# Fitting an antibody to the surface of CutA

This site on the divalent-cation tolerance protein CutA, from Actinomycetota, mixes aromatic rings and prolines with acidic side chains and exposed loop backbone. A binder has to cover the nonpolar surfaces while supplying partners for the polar groups it shields from water.

Target sequence: MTDQPDICEVVITAPDEAWLLAFTRQLVERRLAACGHHASIRSIYTWQHSIEAHQETRVALHTRAEHVPAIIETTNNQHPYEVPCVIATPIIHANPEYAQWIIDSTNDPT

Starting antibody Fv: VH: QVQLVQSGAEVKKPGASVKVSCKAFGYISLAVRVHWVRQAPGQGLEWVGWIRPYNGETNYAQKFQGRVTMTRDTSISTAYMELSRLRSDDTAVYYCARSYYRIRSFGIWGQGTMVTVSS VL: DIQMTQSPSSVSASVGDRVTIACRASESIVIFLNWYQQRPGKAPQLLIYATSNLHSGVPSRFSGSGSGTDFTLTINSLQPEDFATYYCQQYFRNTSTFGGGTKLEIK

All structures and binding effects here are inferred by computation, not observed in experiments. H: and L: mark the antibody's heavy and light chains, and unprefixed residues belong to CutA. Numbering is sequential along each chain. Each trial is compared with the parent sequence, the best design up to that point.

## Trial 1: H:I28T

Q: What happens when threonine replaces isoleucine in CDR-H1?

A: Predicted binding is about the same, and the parent sequence stays. H:Ile28 rests against Gln48 in a target loop, whereas the smaller, more polar threonine makes no lasting contact. That packing appears to contribute little.

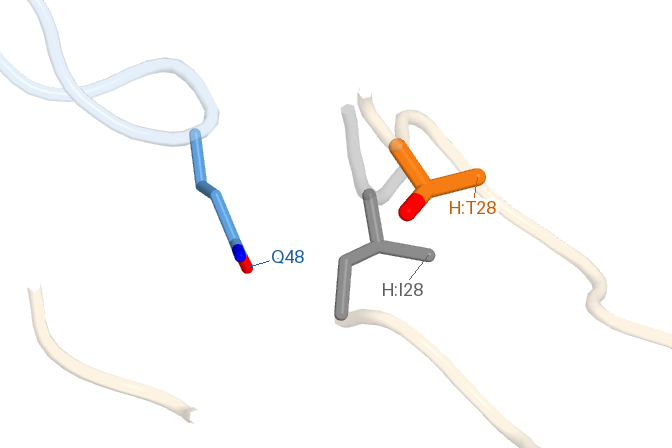
H:I28T beside Gln48, with the old side chain in gray, the new one in orange and the target in blue. These views use one predicted model apiece and draw its polar contacts as dashes; some don't hold up in repeat predictions, and the text doesn't count them.

## Trial 2: H:S29F

Q: How does phenylalanine fare in place of the neighboring serine?

A: The variant is predicted to bind worse and is set aside. The backbone hydrogen bond from H:Ser29 to Gln48 disappears, and phenylalanine finds no steady partner. The bulky ring seems to shift the pose: H:Tyr27 leaves Gln48 and His49, H:Val32 leaves Trp47, and H:Glu57 approaches the like-charged Glu73. New backbone bonds from H:Tyr101 to Glu82 and Val83 apparently fail to compensate.

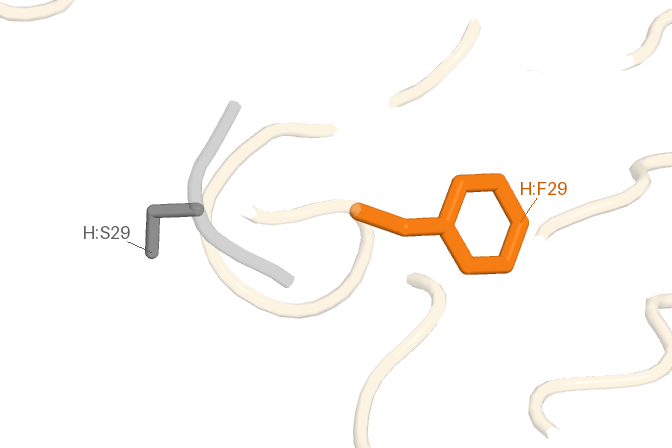
H:S29F, with the old binder superimposed on the new pose.

## Trial 3: H:Y27Q

Q: What follows from exchanging a CDR-H1 aromatic ring for an amide?

A: Binding is predicted to change little, so tyrosine stays. H:Tyr27 lies against Gln48 and His49, while glutamine keeps only His49. Elsewhere, L:Arg93 settles against Gln78. The ring seems dispensable in this setting.

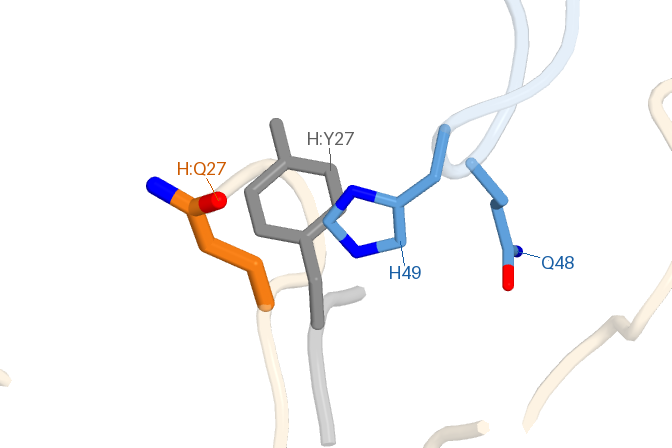
H:Y27Q with target residues Gln48 and His49.

## Trial 4: L:V30S

Q: What does serine do in place of valine in CDR-L1?

A: It leaves predicted binding roughly level and is not kept. L:Val30 leans on Trp19 in a target helix, whereas serine only grazes Asp16 and Trp19. Valine's small hydrophobic contact is probably worth little.

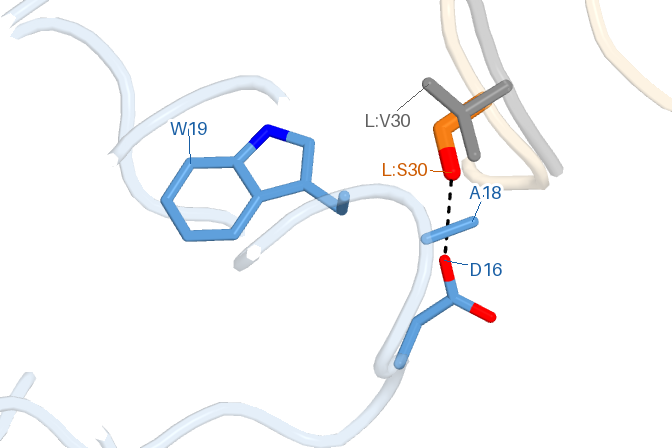
L:V30S near Asp16, Ala18 and Trp19.

## Trial 5: H:Y100V

Q: How does valine compare with tyrosine at this CDR-H3 position?

A: The two are predicted to bind similarly, and the parent sequence stands. H:Tyr100 makes a backbone hydrogen bond with Trp47, while valine merely brushes Trp47 and Gln48. New packing between L:Arg93 and Gln78 may offset the loss.

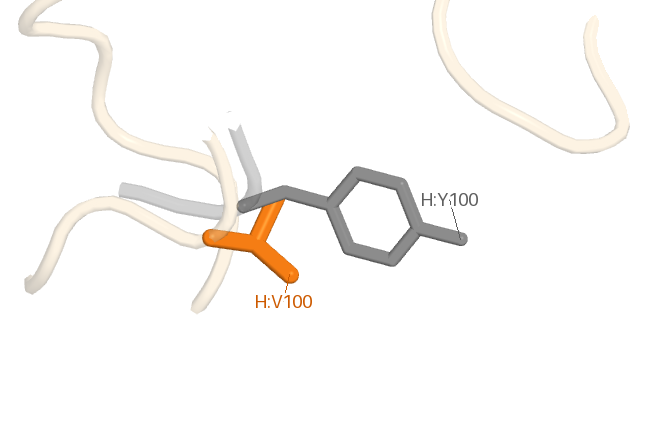
A close view of H:Y100V.

## Trial 6: H:Y101I

Q: What if the adjacent CDR-H3 tyrosine becomes isoleucine?

A: This mutation is predicted to diminish binding and is dropped. H:Tyr101 only skims Trp47. Isoleucine packs against Val83 and forms backbone bonds with Glu82 and Val83, and H:Tyr100 gains packing against Trp47 and Gln48. However, H:Tyr27 loses Gln48 and His49, and H:Val32 loses Trp47. As with H:S29F, local gains seem to come with a shifted pose that costs CDR-H1 its hold.

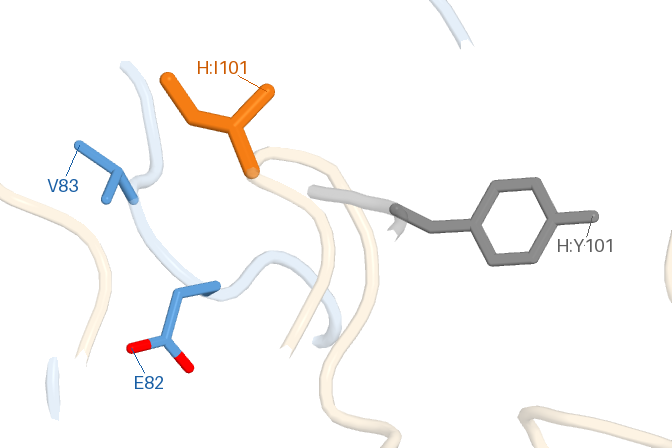
H:Y101I near Glu82 and Val83, with the old binder superimposed on the new pose.

## Trial 7: L:R93F

Q: What comes of replacing arginine with phenylalanine in CDR-L3?

A: The mutation is predicted to boost binding and enters the parent sequence. L:Arg93 hardly reaches Asn77 and Gln78, whereas phenylalanine lies against Gln78. A flat ring may suit this uncharged stretch of helix better than a flexible cation with no salt bridge to the target.

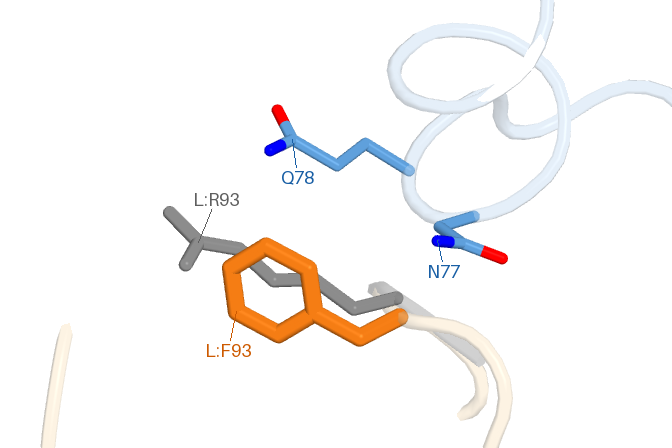
L:R93F beside Asn77 and Gln78.

## Trial 8: L:V30Y

Q: What does tyrosine do in place of the CDR-L1 valine?

A: This variant is predicted to bind better and becomes the parent sequence. Valine reaches only Trp19, but tyrosine spreads across Ala18, Trp19 and Ala22. Alanine's short side chain plausibly leaves room for a ring to lie along the helix. Since serine was neutral here, the benefit probably comes from covering nonpolar surface beyond the reach of either small residue.

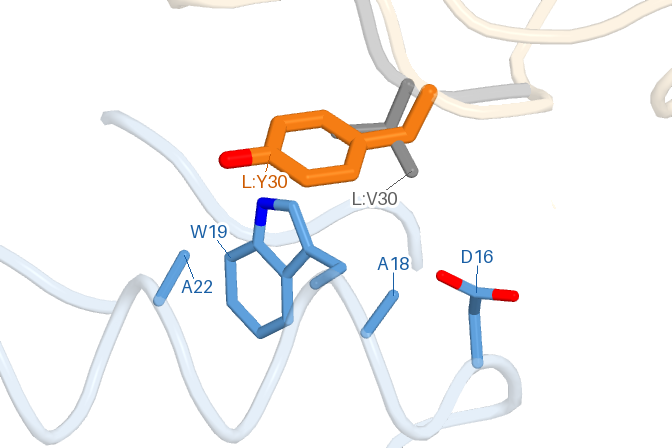
L:V30Y with Asp16, Ala18, Trp19 and Ala22.

## Trial 9: H:Y27G/H:Y101L

Q: What happens when tyrosines in CDR-H1 and CDR-H3 become glycine and leucine?

A: Predicted binding is far worse, and the pair is discarded. Glycine gives up the packing of H:Tyr27 against Gln48 and His49 for a backbone hydrogen bond to His49. Leucine, like H:Tyr101, scarcely meets Trp47, while H:Tyr100 gains contact with Gln48. Glycine may loosen CDR-H1, and H:Tyr101 may support the shape of CDR-H3, but neither mutation can be blamed alone.

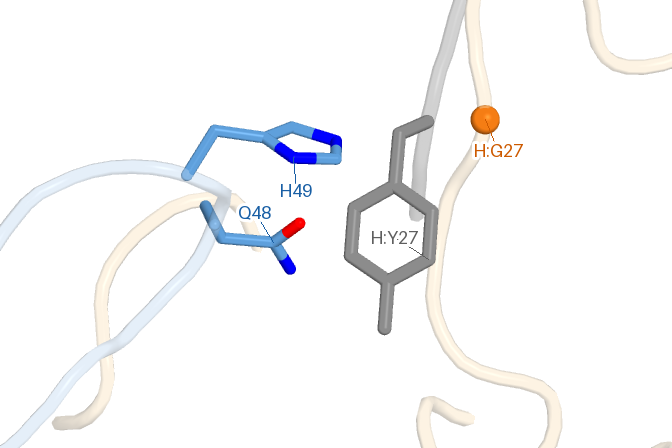
H:Y27G beside Gln48 and His49.

## Trial 10: H:S99P/H:Y101G

Q: How does the design respond to proline and glycine together in CDR-H3?

A: The pair is predicted to diminish binding and is not kept. H:Ser99 hydrogen-bonds to Glu82 and packs against it, while proline, lacking a donor, retains only the packing. Glycine stays marginal to Trp47, as tyrosine was. L:Tyr91 gains Pro80, and L:Phe32 loses Pro15. The missing hydrogen bond, altered loop flexibility or both could be responsible.

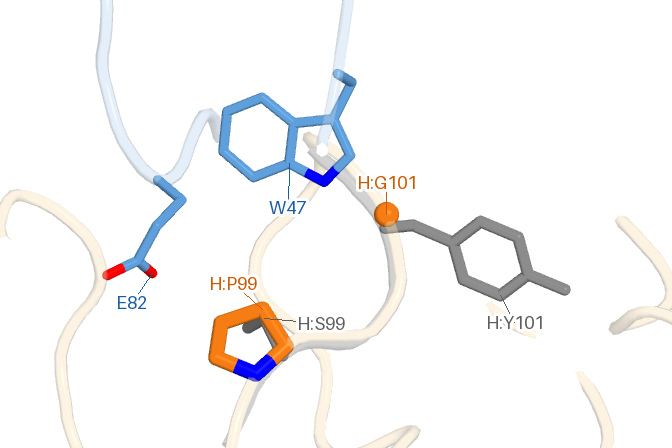
H:S99P/H:Y101G with Trp47 and Glu82.

## Trial 11: L:F93R

Q: What if arginine returns to CDR-L3, now with L:Tyr30 present?

A: Little change in binding is predicted, so phenylalanine remains. Its packing against Gln78 gives way to arginine's glancing contact with Asn77 and Gln78. The contacts do not explain why this reversal is neutral when L:R93F was favorable, so the ring's advantage is uncertain and may depend on context.

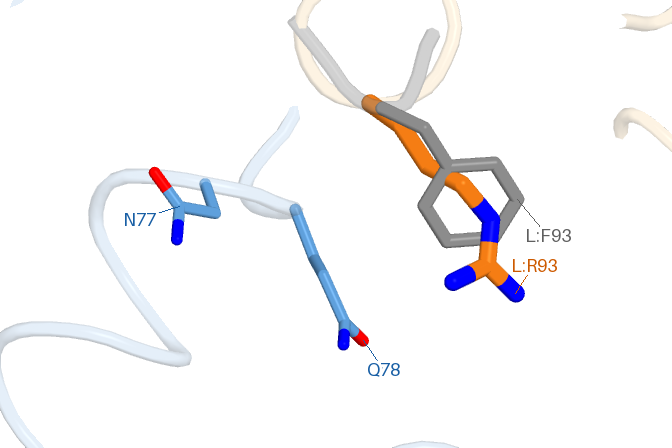
L:F93R beside Asn77 and Gln78.

## Trial 12: H:R102T

Q: What is the effect of threonine in place of this CDR-H3 arginine?

A: The variant is predicted to bind worse, so arginine stays. Threonine preserves the packing against Tyr45, Trp47 and Tyr81 and the backbone bond with Glu82, but loses the salt bridge to Glu56 on a target strand. This suggests that the aromatic pocket favors a side chain that also carries a positive charge to the nearby acid.

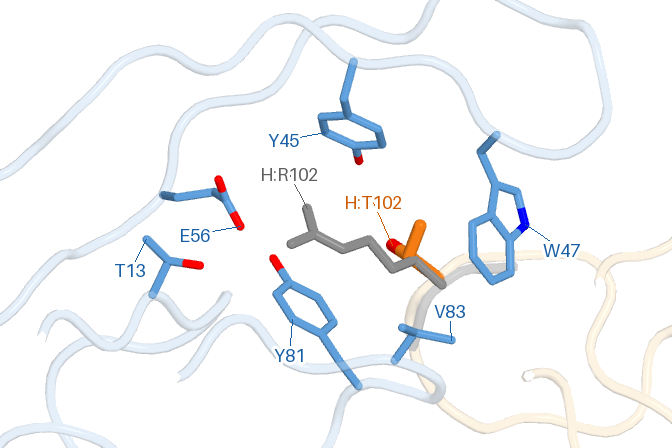
H:R102T among Thr13, Tyr45, Trp47, Glu56, Tyr81 and Val83.

## Trial 13: H:A31I/H:Y100F

Q: What results from enlarging a CDR-H1 alanine while removing a CDR-H3 hydroxyl?

A: Predicted binding holds steady, and neither mutation is adopted. H:Ala31 sits at the fringe of Glu82 and Val83, and isoleucine packs against Val83 without evident benefit. Phenylalanine keeps the backbone bond of H:Tyr100 to Trp47, which needs no hydroxyl.

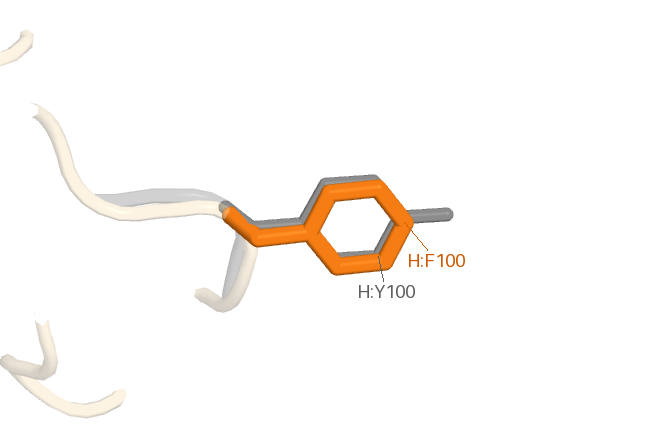
A close view of H:Y100F.

## Trial 14: H:Y54L/H:R104K

Q: How do leucine in CDR-H2 and lysine in CDR-H3 fare together?

A: They are predicted to boost binding, and both are carried forward. Neither H:Tyr54 nor leucine has a stable target contact. In the parent sequence, H:Arg104 hydrogen-bonds to the backbone of Asn76, His79 and Tyr81. Of these partners, lysine keeps only His79, though it preserves the positive charge, the backbone bond with Pro80 and the packing against Pro80, Tyr81 and Glu82. The contacts do not explain the gain, and neither mutation can be credited separately.

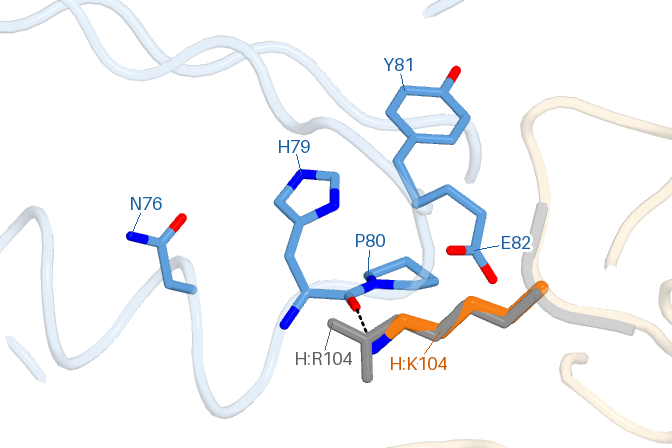
H:R104K with Asn76, His79, Pro80, Tyr81 and Glu82.

## Trial 15: L:F92L

Q: What happens when leucine takes the place of this CDR-L3 phenylalanine?

A: The variant is predicted to bind about as well, and the parent sequence is unchanged. L:Phe92 rests against Trp19, and leucine keeps that contact while also reaching Pro80. This nonpolar patch seems to accept a branched hydrophobic side chain as readily as an aromatic ring.

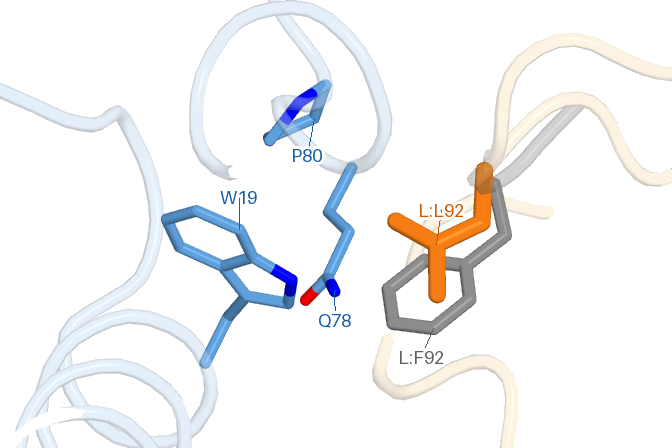
L:F92L near Trp19, Gln78 and Pro80.

## The design carrying H:Y54L/H:R104K/L:V30Y/L:R93F

The variant from trial 14 ranks highest. It is predicted to bind far better than the starting antibody, and its interface is modelled with confidence.

Final sequence: VH: QVQLVQSGAEVKKPGASVKVSCKAFGYISLAVRVHWVRQAPGQGLEWVGWIRPLNGETNYAQKFQGRVTMTRDTSISTAYMELSRLRSDDTAVYYCARSYYRIKSFGIWGQGTMVTVSS VL: DIQMTQSPSSVSASVGDRVTIACRASESIYIFLNWYQQRPGKAPQLLIYATSNLHSGVPSRFSGSGSGTDFTLTINSLQPEDFATYYCQQYFFNTSTFGGGTKLEIK

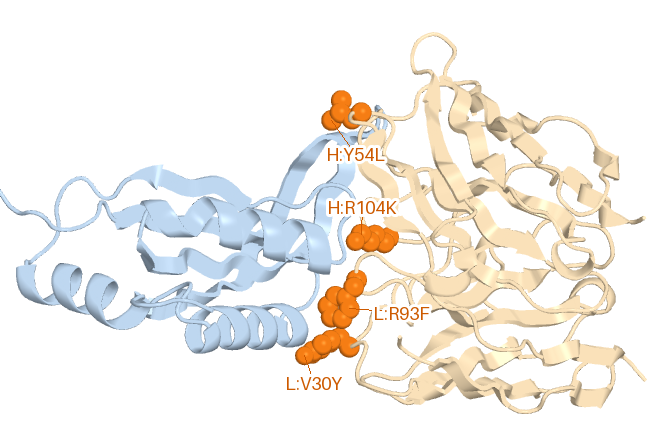
The whole final complex, with CutA in pale blue, the antibody in pale orange and side chains that differ from the start as orange spheres.

## What CutA wants from a binder

The predictions favor positive charges and hydrogen-bond donors facing Glu56 and Glu82. H:Arg102 pairs with Glu56 while lying among aromatic rings, and H:Arg33 and H:Ser99 engage Glu82. Beside them, H:Lys104 bonds to exposed loop backbone, while H:Val32 and H:Ile103 supply nonpolar packing.

On the light chain, they favor aromatic cover for the helices, most clearly L:Tyr30 across Ala18, Trp19 and Ala22, and less certainly L:Phe93 on Gln78. L:Phe32 spans Pro15, Asp16, Trp19 and Pro80, and the amide-bearing L:Asn94 hydrogen-bonds to Asn77.

H:Ile28, H:Tyr100 and L:Phe92 tolerate the replacements tried. The predictions disfavor a bulky ring at H:Ser29 and loss of the charge at H:Arg102. They also disfavor every variant lacking H:Tyr101, including those that put glycine or proline into the heavy-chain loops, so a residue with little target contact can still be worth keeping.